Designing a helical minibinder for an S100-B-like protein

A phenylalanine on the last helix of the target stands out in a site otherwise rich in leucines and methionines, with acidic residues along its rim. The target is an S100-B-like protein from Myliobatiformes, the stingrays and their relatives, and the sequence used may be a single domain of it.

Target sequence: MTELEKCIGALVAIFQNYAGKEGNPNSLNRSEVKDLLKSQLPGLLKNPNDKEGLDKVMMDLNGDGEMDFVEFGQLVILLGAFCHESLKNMPKEKYKA

Starting binder: SEAEEEYEEAAEELEEEAEEAEEEVEEMAEEEGEEEAERKRRMFRRFRRIFRRFARRNGRRSLMVLLTLSLLVIFMKQILNQ

Computed backbone of the complex, before any changes:
């Protein structure tokens, strides 16, 4: 199994684990999205202010905004795009001179 | 309706936080130098371009747009702390 195949399978498995906890097993409710982000992306939310901001967005919203797997994948790619840009502009540790 | 107003209010608050981060870059220019400030400005422009690209797909008042704004703000604030 290639590394890319492992990544895709892991994304599917992570989604299923959180969506399967309650309600519709094919979508994440707002609580499940919050739990997923806090548990699976702790490096993104290291700053307490960032956790508080995410909680505010997730808790202040009325409605039934659920996330299916396609939307979860879009969120993951968005994160990848931000991370990719951040790494492109950081000094790489040198190759040895 | 109520949900629509709450989405708009949350989006406005997040956009204000993003603007505050951009203003803080200018304050840092006074303290840390124009070169560092320009680096951070370039990264913020790239992040906003990424956000706009994703936001066009999702409509104005969706959970996805709000999450995308939240992530934009988080990444901008991480750059400020570098």
């Amino acid at each position: 199994m290639t590394e890319l195949e492992k990544c895709i399978g892991a994304l599917v498995a992570i989604f299923q684990n959180y969506a399967g906890k309650e309600g519709n097993p094919n979508s994440l409710n707002r609580s499940e999205v919050k739990d997923l982000l806090k548990s699976q992306l702790p490096g993104l939310l290291k700053n307490p202010n960032d956790k508080e901001g995410l909680d505010k967005v997730m808790m202040d919203l009325n409605g039934d905004g659920e996330m299916d797997f396609v939307e979860f994948g879009q969120l993951v790619i968005l994160l990848g795009a931000f991370c990719h840009e951040s790494l492109k502009n950081m000094p790489k540790e040198k190759y040895k001179a | 309706s109520e949900a629509e107003e709450e989405y708009e209010e949350a989006a406005e608050e997040l956009e204000e936080e993003a603007e505050e981060a951009e203003e803080e870059v200018e304050e840092m220019a006074e303290e840390e130098g124009e070169e560092e400030a320009e680096r951070k400005r370039r990264m913020f422009r790239r992040f906003r371009r990424i956000f706009r690209r994703f936001a066009r797909r999702n409509g104005r008042r969706s959970l996805m747009v709000l999450l995308t704004l939240s992530l934009l703000v988080i990444f901008m604030k991480q750059i400020l702390n570098q």

The binder has 82 residues in three helices. Its third helix lies along the target's hydrophobic surface, the second shares the target's F82 with it, and the first meets the edge near the target's K56 and L61. All structures and binding effects here are computed, and only experiment could confirm them. Each candidate makes its substitutions in the current lead, which at first is the starting binder.

1. In the L67->E/F75->L variant, binding is predicted to be weaker than in the current lead. The model cannot place this candidate reliably, so there are no new contacts to read. In the lead, the binder's L67 rests on the target's M58, and its F75 sits among the target's L44, L79, F82 and C83. Putting a charge in one greasy spot and shrinking the side chain in another could each do harm. Neither substitution is kept.

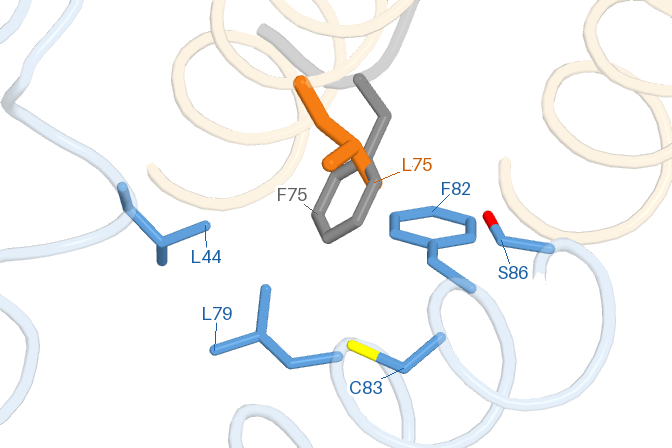
F75->L beside target L44, L79, F82 and C83, with the old side chain in gray, the new one in orange and target residues in blue. The close-ups each come from a single predicted structure, whose polar contacts are dashed; the text counts only contacts that most of the models share.

2. The predicted outcome for M43->I/S70->F, against the current lead, is a gain. The binder's S70 only grazes the target's V57, whereas phenylalanine spreads across the target's L45, G53, L54 and V57. Glycine has no side chain, which plausibly leaves room for the ring. The binder's I43 keeps the target's N89 but lets go of S86. The newly covered hydrophobic surface is the likelier explanation, though the two changes are not separated. Both are carried forward.

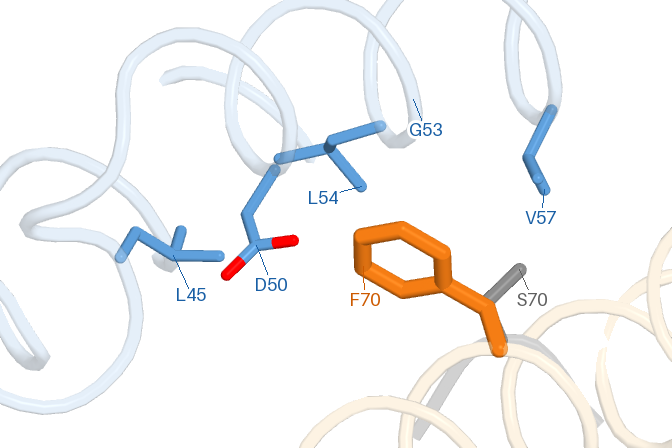
S70->F with target L45, G53, L54 and V57.

3. For the complex, A11->V/L72->M is predicted to enhance affinity over the current lead. Binder position 11 makes no lasting contact with the target as either residue, and methionine at 72 leans on the target's F82 just as leucine does. Elsewhere, the binder's L63 picks up the target's M67. A flexible thioether may settle better against the aromatic ring, but the contacts do not clearly explain the gain. Both substitutions join the lead.

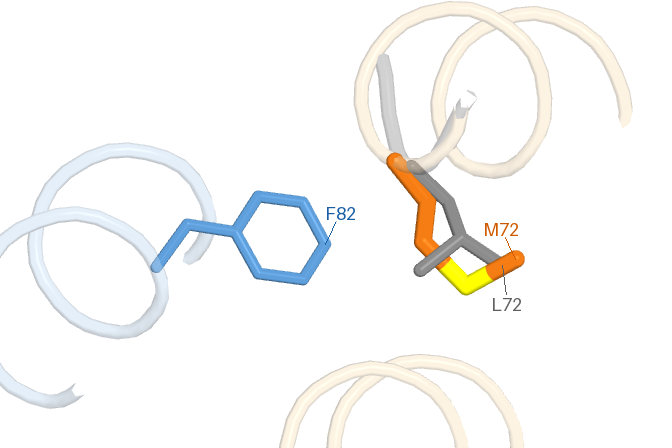
L72->M next to target F82.

4. With R61->Q/I79->E, the modelled association is weaker than in the current lead. The binder's R61, in the loop before the third helix, forms a salt bridge with the target's E71 and a hydrogen bond to the backbone of the target's E66. Glutamine retains only a neutral hydrogen bond to that E71. At binder position 79, a nonpolar contact with the target's S86 becomes a hydrogen bond. Giving up a positive charge beside an acidic loop seems costly, although the added glutamate may contribute. The lead stands.

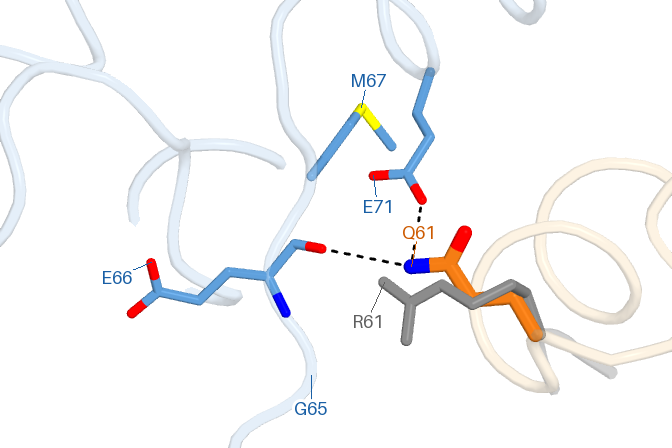
R61->Q near target G65, E66, M67 and E71.

5. Set against the current lead, F51->W comes out as a predicted gain. Neither ring holds a contact with the target. The small shifts lie elsewhere: the binder's A10 meets the target's D60, and the binder's L71 leaves the target's L75. Tryptophan might adjust how the binder's helices sit together, but the interface offers no direct explanation. W51 is carried forward.

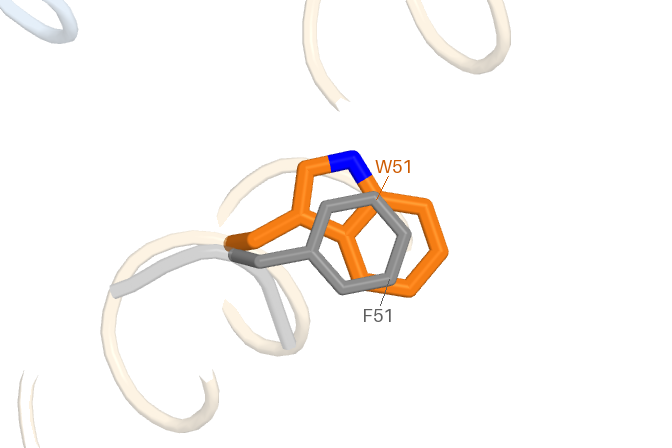
F51->W, with no target residue near enough to be drawn.

6. M64->L/F75->L is computed to reduce affinity relative to the current lead. Leucine at binder position 64 adds the target's Q74 and L75 to the contact that methionine has with E71. Leucine at 75, however, keeps only the target's F82, losing L44, L79 and C83. The binder's R61 also loses its bonds to the target's E66 and E71. The added contacts apparently cannot make up for an underfilled pocket and a loosened loop, and the candidate is dropped.

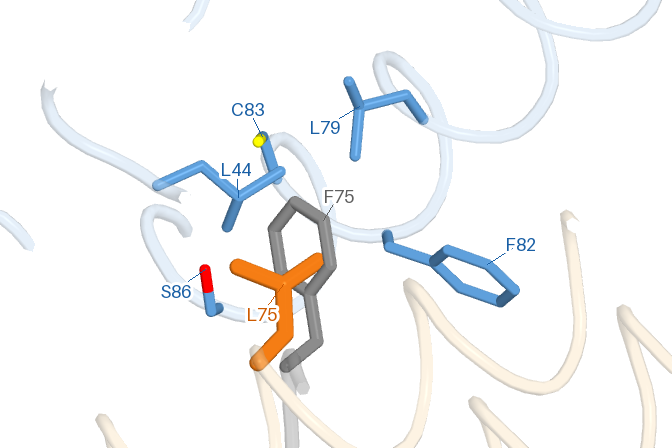
F75->L among target L44, L79, F82 and C83.

7. In the R61->G/F75->L variant, predicted binding is far weaker than in the current lead. The binder's R61 now bridges to both D64 and E71 of the target and bonds to the E66 backbone, and glycine does none of this. The binder's L75 touches the target's L44 and F82 but falls short of L79 and C83. Two widely spaced attachments suffer together, which could account for the size of the loss. The lead is unchanged.

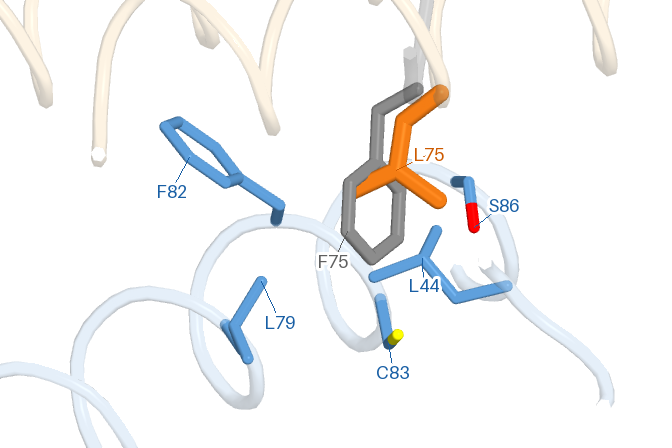
F75->L facing target L44, L79, F82 and C83.

8. The computed result for L14->E/F75->L, compared with the current lead, is a loss. The binder's L14 only brushes the target's V57, and glutamate there makes no persistent contact. The neighbouring binder residue E13 loses its salt bridge to the target's K56. Leucine at 75 again misses the target's L79 and C83, a recurring suspect, although this pair cannot apportion the effect. Neither is retained.

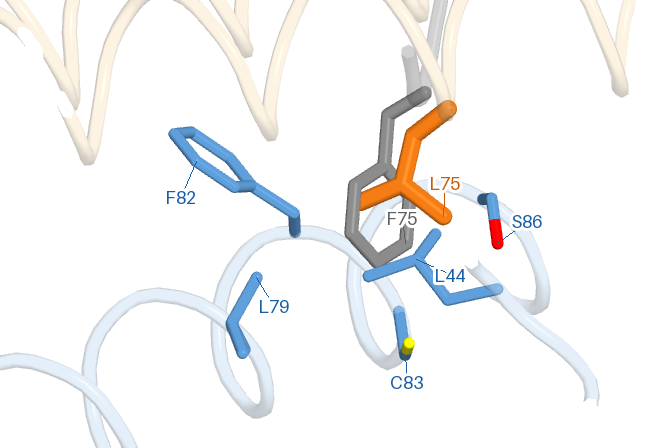
F75->L alongside target L44, L79, F82 and C83.

9. F54->R/M64->E is expected to reduce affinity sharply from that of the current lead. Arginine at binder position 54 preserves the phenylalanine's contacts with the target's Q74 and L78 and adds a hydrogen bond to Q74, but it brings a charge close to that leucine. Glutamate at binder position 64 lies against the target's E71, acid beside acid. Repulsion is a natural suspect, and the loss of aromatic packing may add to it. The lead stays as it is.

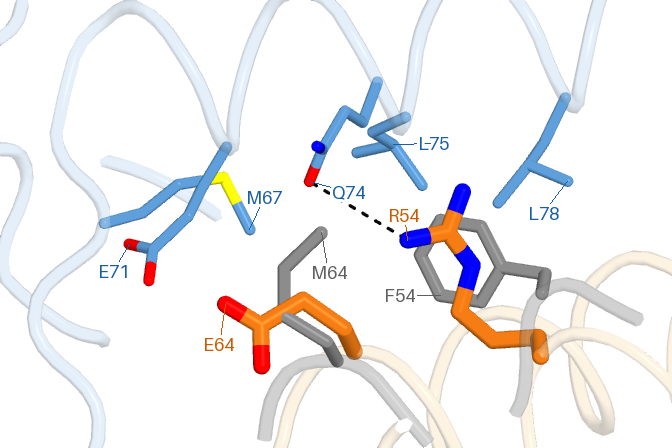
F54->R/M64->E with target M67, E71, Q74, L75 and L78.

10. In the F47->M variant, binding is predicted to be about as strong as in the current lead. Methionine keeps the contact with the target's F82 and gives up the one with E85, while the binder's Q78 finds a hydrogen bond to the backbone of the target's G43. A sizeable nonpolar side chain seems sufficient here, with or without a ring. With no clear advantage to the change, the binder keeps F47.

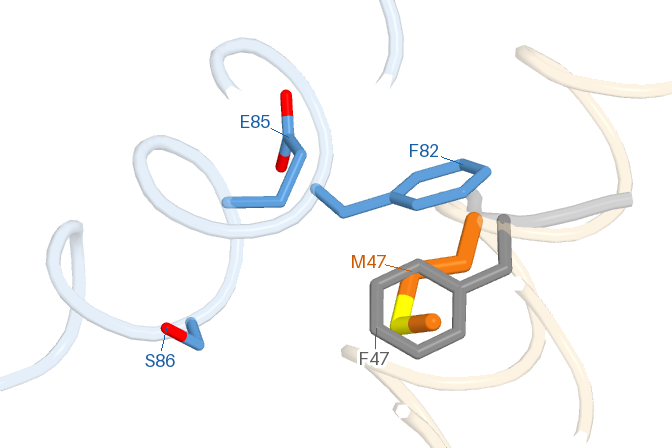
F47->M beside target F82, E85 and S86.

11. For A10->G/M64->K, the predicted outcome against the current lead is a large loss. Lysine at binder position 64 touches the target's M67 and forms a salt bridge with E71, but the binder's R61 loses its own bridge to that glutamate and its bond to the target's E66 backbone. The lysine may simply be competing with the arginine. Glycine at binder position 10 all but loses the target's D60 and may also destabilize the first helix. Both are discarded.

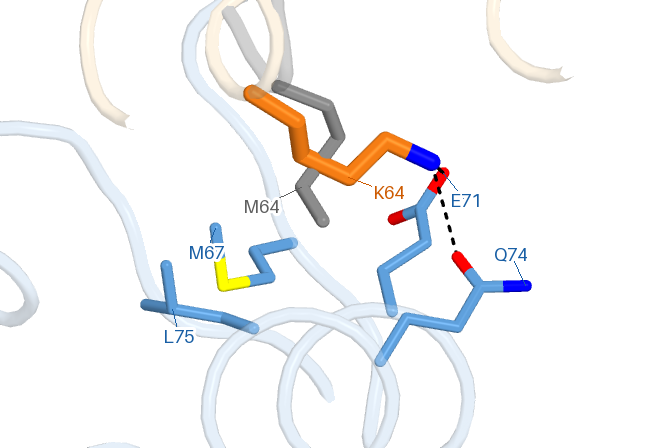
M64->K near target M67, E71, Q74 and L75.

12. In the modelled complex, L71->S strongly reduces affinity relative to the current lead. The binder's L71 lies against the target's L79, whereas serine only skims the target's L44, L79 and F82. It probably leaves a gap and an unsatisfied hydroxyl in hydrophobic surroundings. The binder's R61 also lets go of the target's E66 and E71, suggesting that the disturbance spreads along the helix. Leucine stays.

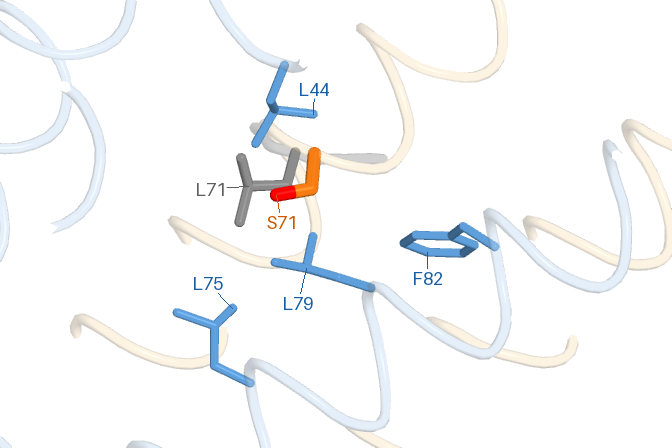
L71->S among target L44, L75, L79 and F82.

13. With L63->F/L67->V, the computed interaction is weaker than in the current lead. The binder's L63 nestles among the target's M58, L61, D64 and M67, with a backbone hydrogen bond to D64. Phenylalanine reaches further, to the target's R30 and V33, but loses D64. The shorter valine at binder position 67 trades the target's L37 and L75 for M58. Either could spoil the fit despite remaining hydrophobic, and neither is adopted.

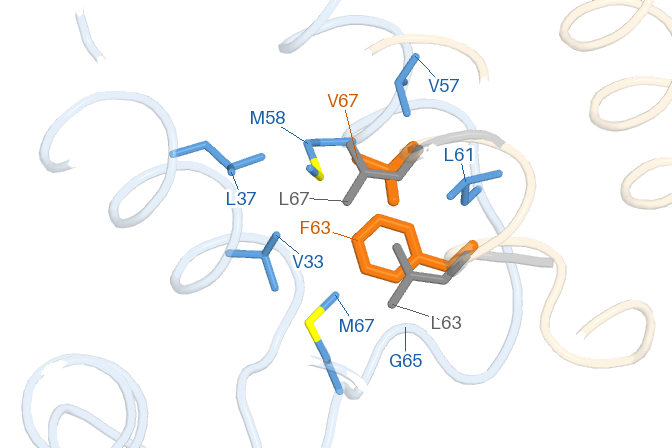
L63->F/L67->V with target V33, L37, M58, L61 and M67.

14. The modelled outcome for L67->R/K77->R, next to the current lead, is a large loss. No trustworthy arrangement of the complex emerges. The binder's K77 is only marginally in contact with the target's D50, and arginine conserves its charge, so suspicion falls on the binder's L67, which sits against the target's L37 and L75. Both candidates with a charge at this position lack a reliable placement, though each carries a second substitution. The lead holds.

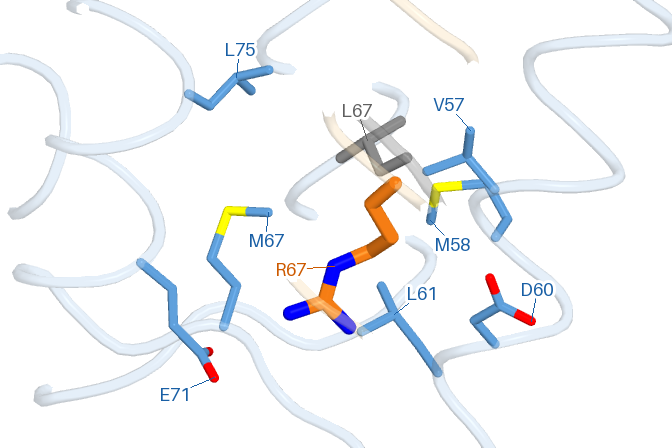
L67->R near target V57, M58, L61, M67 and L75.

15. E6->K is predicted to be affinity-neutral with respect to the current lead. Glutamate and lysine alike only graze the target's D60. Reversing the charge near an aspartate looks attractive, but no salt bridge forms, presumably because this position is too peripheral. The binder keeps E6.

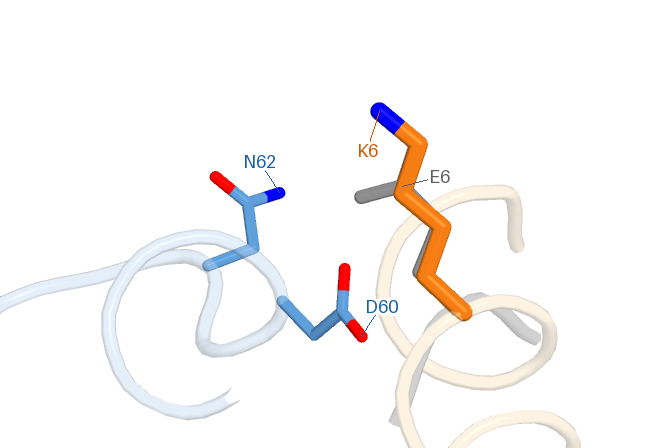
E6->K near target D60 and N62.

16. In the M64->L variant, binding is expected to be weaker than in the current lead. As in candidate 6, leucine adds the target's Q74 and L75, while the binder's R61 loses the target's E66 and E71, and the binder's L63 loses the target's M67. Every replacement tried at 64 comes with the loss of that bond to the E66 backbone, so methionine may be what best lets the adjoining loop settle. It stays.

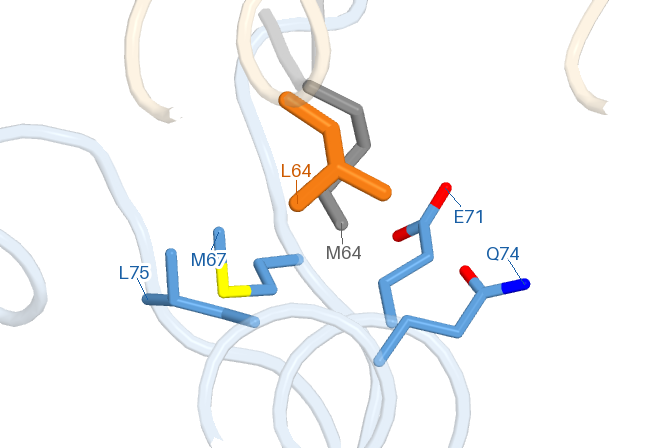
M64->L beside target M67, E71, Q74 and L75.

17. The predicted outcome for F75->L alone, against the current lead, is a large loss. Leucine holds the target's L44 and F82 but not L79 or C83, and the binder's R61 again loses the target's E66 and E71. The ring evidently fills a space that leucine cannot. This substitution is enough to hurt by itself, though the contacts do not explain why candidates 6 and 8, which also carry it, fare less badly. F75 is retained.

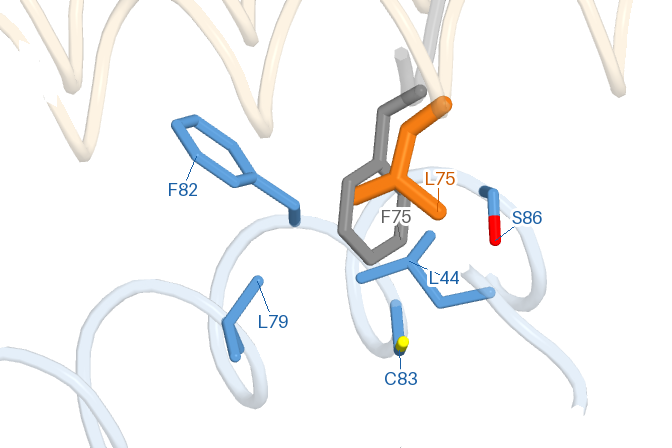
F75->L with target L44, L79, F82, C83 and S86.

18. For the complex, S62->E/L63->V is computed to leave affinity about level with the current lead. The binder's S62 hydrogen-bonds to the target's D64, while glutamate instead bonds to the side chain and backbone of the target's N62. Valine at binder position 63 keeps the target's L61 and gains G65, but loses M58, D64 and M67. The new polar contacts may offset the reduced packing. The lead is unchanged.

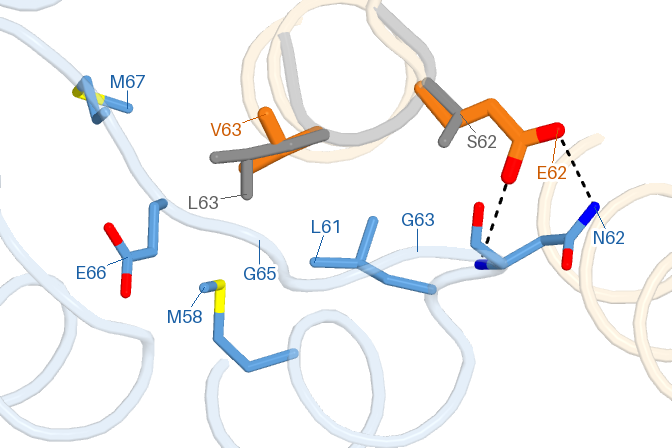
S62->E/L63->V by target M58, L61, N62, G65 and M67.

The best design overall is candidate 5, carrying A11->V/M43->I/F51->W/S70->F/L72->M. It is predicted to bind far better than the starting binder, and its interface is modelled with confidence.

Final binder: SEAEEEYEEAVEELEEEAEEAEEEVEEMAEEEGEEEAERKRRIFRRFRRIWRRFARRNGRRSLMVLLTLFLMVIFMKQILNQ

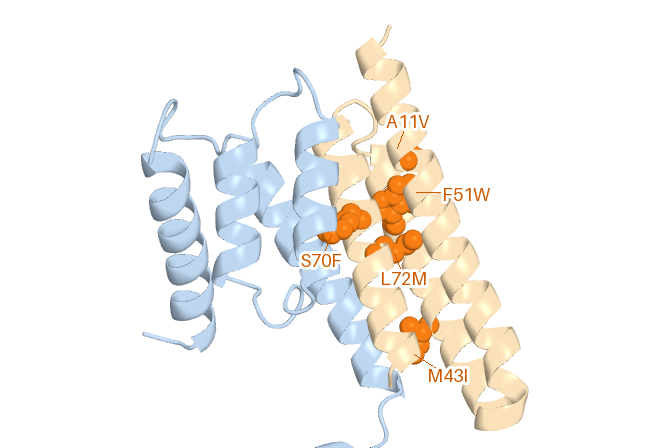
The whole final complex, with the target in pale blue, the binder in pale orange and the side chains that differ from the start as orange spheres.

What the predictions favor against this target is a helix with large nonpolar side chains along one face. The clearest requirements are phenylalanine at binder position 75, among the target's L44, L79, F82 and C83, and leucine at 71, against the target's L79. Paired substitutions also support leucine at 67 and a ring at 70, over the target's G53. Nonpolar residues at binder positions 47, 50 and 72 enclose the target's F82, with methionine serving about as well as phenylalanine at 47. W51 is favored too, without any lasting target contact.

At the acidic end of the site, the predictions favor arginine at binder position 61, engaging the target's D64, E66 backbone and E71, with methionine beside it at 64. Positions 6, 62 and 63 of the binder appear to have some latitude. They argue against shrinking the central hydrophobic side chains, against charges at binder positions 64 and 67, and against adding contacts at the expense of the arginine's hold on the target.